Interviewer: A tryptophan sits in a loop of this target, a DUF5655 domain-containing protein from Planctomycetota, near a phenylalanine and a helix rich in charged side chains.

The target sequence is: MSDDFQSRLESAIARGRRRAEHEASQERQKEMSEEELKRLHTSYRLSLSEQIETAVRRVADHFPGFRYESVFGEEGWGAACYRDDLRLDAGRRTNLYSRLELVIRPYSDLRVLDLKGKGTVMNRELFNRTHYTKIAEVETEDFSQLIDSWAIEYAEMYSAKSSTS

The starting design, a 70-residue minibinder, is: NEEIEEILEELIEIVKALIKALRAMRRRIRERGGGDPEARREVREITQIIVPLMEIADMLLRILRELRDQ

A model of the two together, with the target as the first chain:
């Protein structure tokens, strides 16, 4: 009886110790230094911005009259393509503005990788989206798929709108 | 303060141009070399230069924004 109690007590203590070690290890992984997070974020932004530039340039090259530009500023790093048009409807002049912009936003105190996309087709906002993930939890393939998907969606919608006008 | 803003804007453009040139070099090496170990090493070395430059660009942009908000 006392041997059985002692054995059960020792097992419970060992389980408690293993649990504490596991929790401490998880906390250390979640407490990456600010410098490590900034470097990791910048590395993701470098690779994803190259994909953004490729996708946006392909959209621009597919539609005559679109201009391409790199985006680098307070909003982030990425690319945009845009077009200005003039339409005459019943003698009236209307300026039609179309733009696709995709950027990875700068590192922030939220410690996330943040993809932002804005799409406007002929003065009509198509989308204004944000997708973000904690830097330590990023899967770049998820961001890569969204970049391509948002660019393709824009091209589809622009093609539909420009064909009916 | 306007003189400082102009200097910061010029510095930011220089850093951006350097980043663009290094990214172009990195891309060419990656495309020519594929999986070659020497090409992979050169890509890593260039990336180790690009990353701090991007961090510097972010810092300069933040400083410029703070000056403009005064």

How do they meet?

Designer: All the structures and binding outcomes here are computed, and none is measured. The binder's first helix lays K16 on target F72 and I19 on that tryptophan, W77, while its arginines pair with target E50 and E53. The second helix covers target T42, R45 and L46 and reaches the loop from F72 to E74.

Interviewer: The first step mutates the binder with V51L. What happens?

Designer: Predicted affinity increases. In the second helix, valine touches only target T42, whereas leucine also reaches R39, S43 and L46, probably filling the space between the helices better. This becomes the parent, the design that further mutations build on.

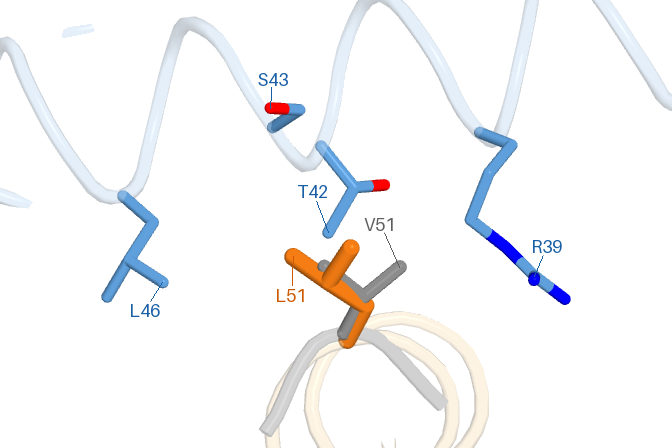
V51L beside target R39, T42, S43 and L46, with the old side chain gray, the new one orange and target residues blue. Throughout, dashed lines are the polar contacts of just the one model drawn; the text counts only contacts that most of the models share.

Interviewer: What about K16N+R26V+E55V+L61Q?

Designer: It is a far poorer predicted binder. Binder positions 26 and 55 lose their salt bridges to target E50 and R39, N16 only grazes target F72, and position 61 moves from target G73 to E74. No single mutation can take the blame.

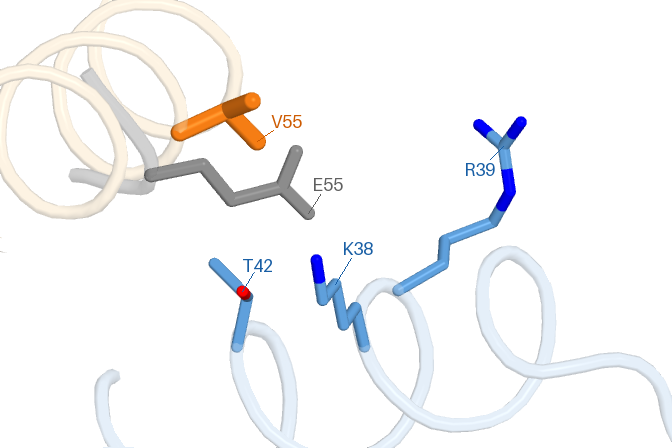
E55V with target K38, R39 and T42.

Interviewer: And K16R+I19V+D58A+L61G?

Designer: Predicted affinity decreases sharply. The original residues touch target F72, W77, R45 and G73, and most of the replacements are smaller. The variant cannot be placed reliably, so lost packing and charge pairing are only a possible explanation.

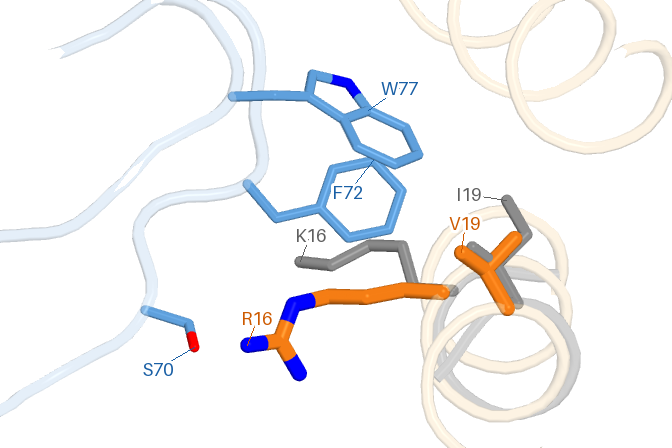
K16R and I19V, laid onto the parent's pose, with target S70, F72 and W77.

Interviewer: How does M54D fare?

Designer: It is expected to hurt. From the second helix, methionine lies against target T42, R45, L46 and W77. Aspartate forms a salt bridge with R45 but leaves L46, which suggests that a charge pair cannot replace broad nonpolar packing here.

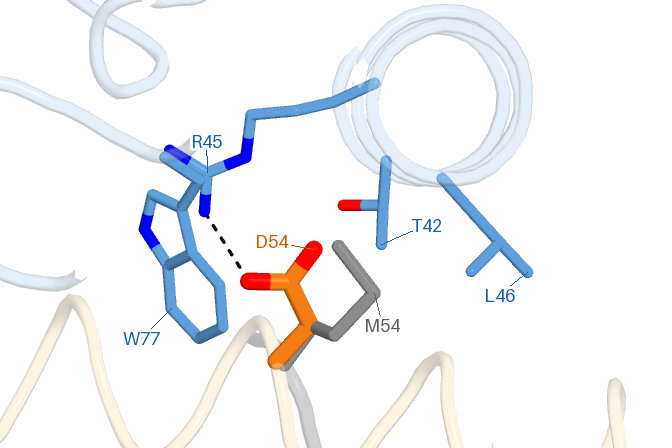
M54D among target T42, R45, L46 and W77.

Interviewer: What does D58A do alone?

Designer: That variant is predicted to bind worse. Alanine gives up this second-helix position's salt bridge to target R45 and makes no lasting contact of its own. Other contacts rearrange, but the missing bridge is the likeliest cause.

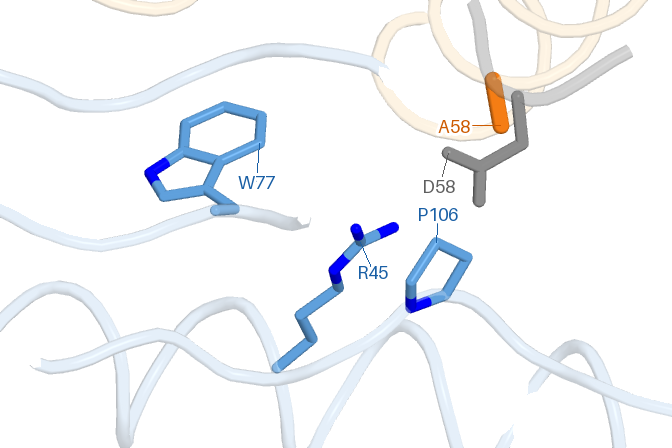
D58A with target R45, W77 and P106.

Interviewer: And R26M, in the first helix?

Designer: It is expected to hurt a great deal. Methionine is long but uncharged, so the salt bridge to target E50 goes, leaving a glancing touch on L46. Binder L51 and E55 lose contacts too, so the arginine may help seat the whole binder.

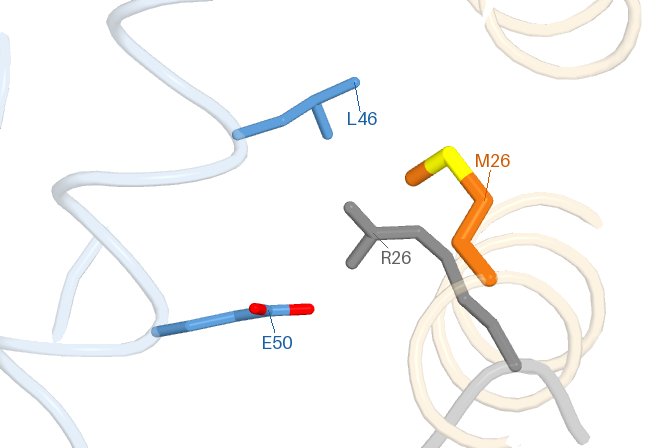
R26M near target L46 and E50.

Interviewer: What comes of M54S?

Designer: Predicted affinity decreases. Serine keeps target W77 but no longer reaches T42, R45 or L46. Like aspartate, it seems too short and polar for this spot.

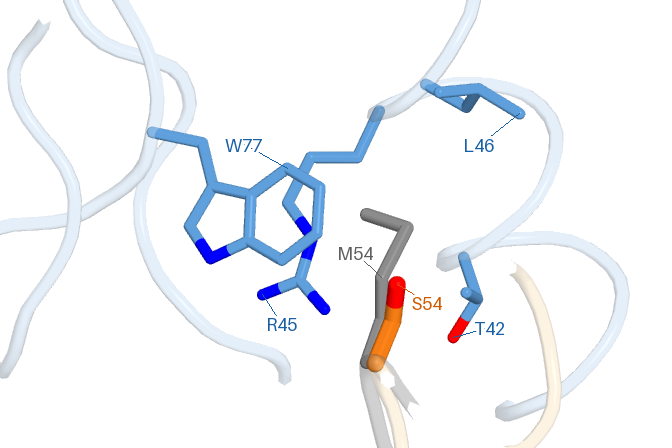
M54S with target T42, R45, L46 and W77.

Interviewer: The next step is E6R+R23K+L51I+E55L.

Designer: Predicted binding is about the same, and the parent stays. Binder K23 preserves the salt bridge to target E53, while position 6 stays off the interface. I51 holds only target T42 and S43, and L55 trades its salt bridge for packing against target K38 and R39. Gains and losses may cancel.

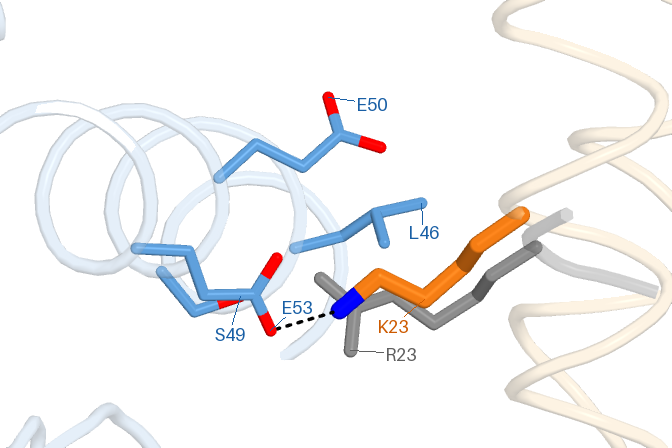
R23K with target L46, S49, E50 and E53.

Interviewer: What about P52D?

Designer: It is a better predicted binder and becomes the parent. Proline hardly meets target R39, whereas aspartate forms a salt bridge with it, and binder Q48 gains hydrogen bonds to the same arginine. Removing a proline may also steady the second helix.

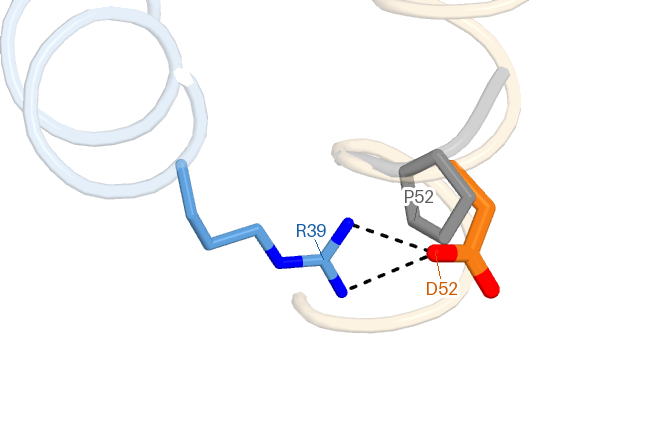
P52D beside target R39.

Interviewer: And L51V+D52L+A57L+R68G?

Designer: This is predicted to bind much worse. The binder shifts on the target, V51 retains only target T42, L52 cannot pair with target R39, and L57 leaves target F72. Position 68 has no stable contact either way. Undoing both earlier gains plausibly contributes.

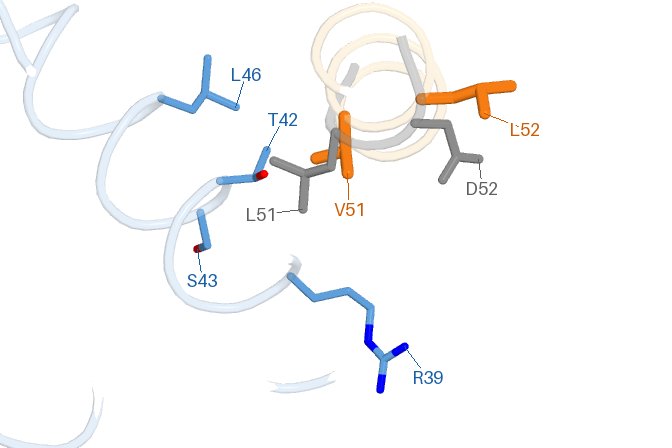
L51V and D52L with target R39, T42, S43 and L46.

Interviewer: How does M54H do?

Designer: Predicted affinity falls steeply. There is no dependable pose from which to read new contacts. A rigid, polar ring may fit badly where flexible methionine settles between the target's helix and W77.

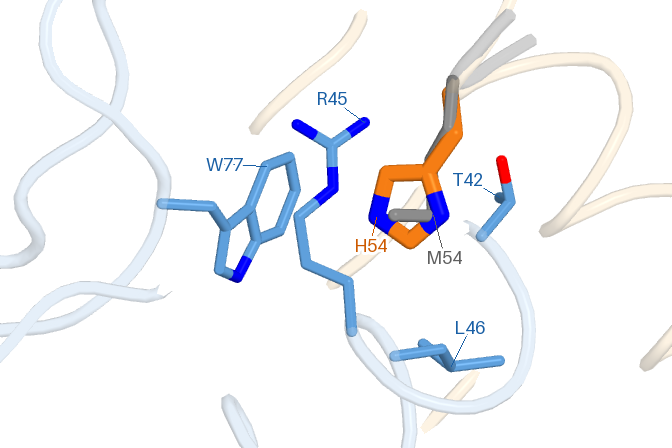
M54H among target T42, R45, L46 and W77.

Interviewer: Then I19V+R26D+I50T+R68K?

Designer: It is a poorer predicted binder. D26 loses the salt bridge to target E50, and V19 moves from target W77 to L46. Binder T50 still meets L46, and K68 makes no lasting contact. The lost bridge echoes R26M, though this step does not isolate it.

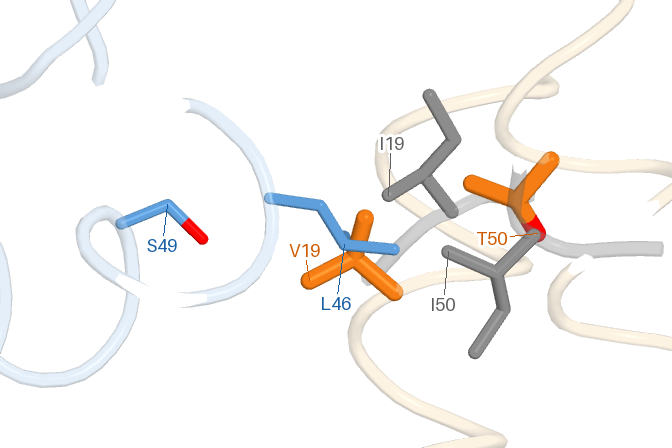
I19V and I50T with target L46 and S49, the old binder laid onto the new pose.

Interviewer: What does A57L do by itself?

Designer: Predicted affinity is essentially unchanged, so the parent keeps alanine. This second-helix position swaps target F72 for W77, apparently an even trade. A57L alone therefore does not account for the earlier combination's large drop.

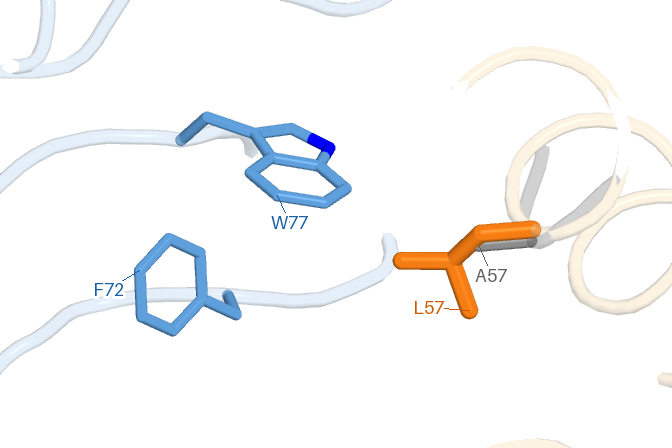
A57L with target F72 and W77.

Interviewer: And E5I+T47I+Q48E+L61F?

Designer: The set is expected to help, and it is carried forward. In the second helix, F61 spreads over target F72, G73 and E74, where leucine meets only G73. E48 turns a hydrogen bond to target R39 into a salt bridge and keeps the backbone hydrogen bond. I5 is off the interface and I47 just brushes target L46, so F61 and E48 are the likelier contributors, though neither is tested alone.

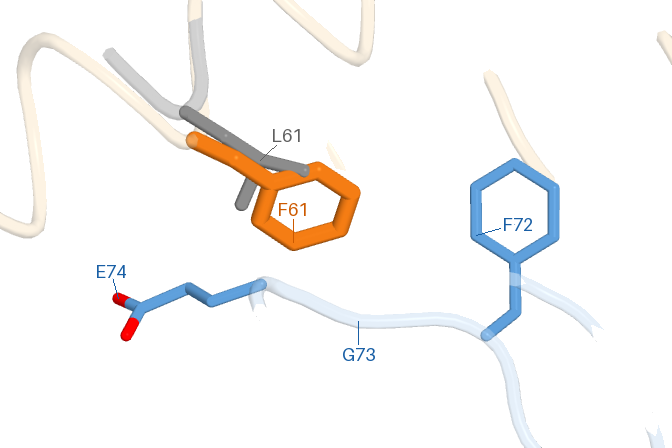
L61F with target F72, G73 and E74.

Interviewer: What about I19W+I47L+E48N+E55L?

Designer: It is a much poorer predicted binder. W19 adds contact with target W77 and position 47 changes little, but positions 48 and 55 lose their salt bridges to target R39. Binder R26 also parts from target E50. The lost charge pairs may outweigh the added packing.

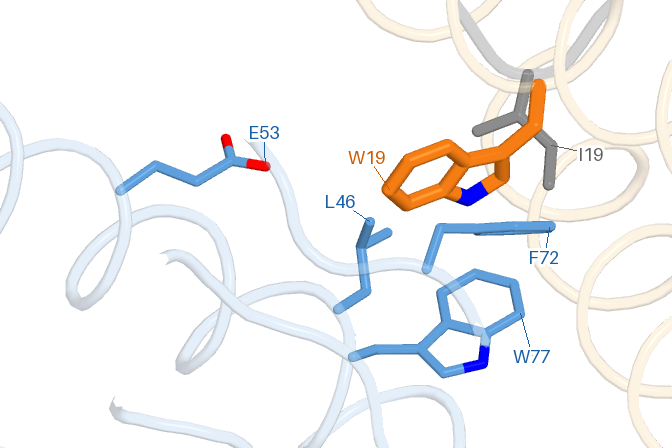
I19W with target L46, E53, F72 and W77.

Interviewer: And R26E?

Designer: It is predicted to bind worse. The salt bridge gives way to a negative charge near target E50, and binder R62 ends up near the similarly positive target K38. Since neutral methionine also hurts, losing the attraction probably matters even without repulsion.

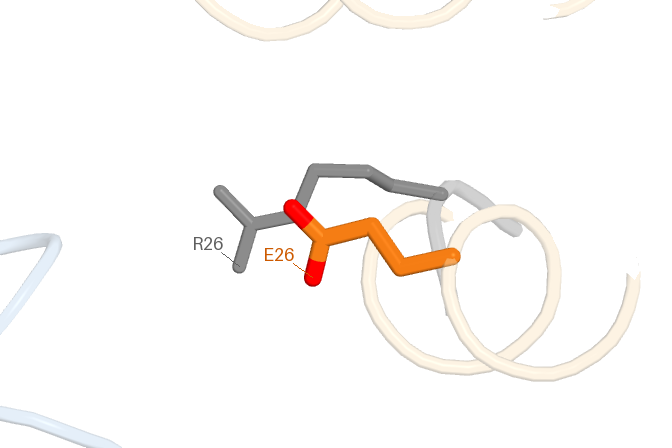
R26E, with the old binder laid onto the new pose and no target residue near enough to draw.

Interviewer: Which design comes out best overall?

Designer: The one carrying E5I+T47I+Q48E+V51L+P52D+L61F. It is predicted to bind far better than the start, with a confidently modelled interface.

Its sequence is: NEEIIEILEELIEIVKALIKALRAMRRRIRERGGGDPEARREVREIIEIILDLMEIADMLFRILRELRDQ

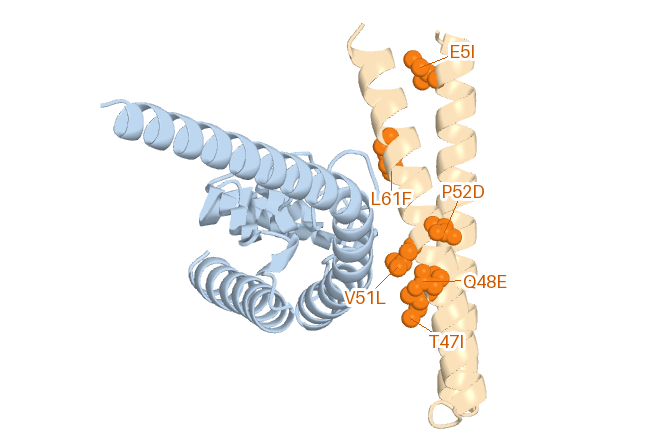
The final complex, with the target pale blue, the binder pale orange and side chains that differ from the start as orange spheres.

Interviewer: So what does this target want from a binder?

Designer: The predictions favor a nonpolar center bordered by matched charges. In the center, binder L51 and M54 cover the target helix around T42 and L46, with methionine also reaching W77. An aromatic residue at 61 appears to suit the target's F72 loop, though that evidence comes from a combined step.

On the first helix, they favor arginine at 26 for target E50 and a positive residue at 23 for target E53. On the second, they favor aspartate at 58 for target R45 and at 52 for target R39, with less certain support for glutamates at 48 and 55. Position 57 tolerates alanine or leucine.

They argue against putting polar residues at 54, shortening 51, or removing the charge at 26 or 58.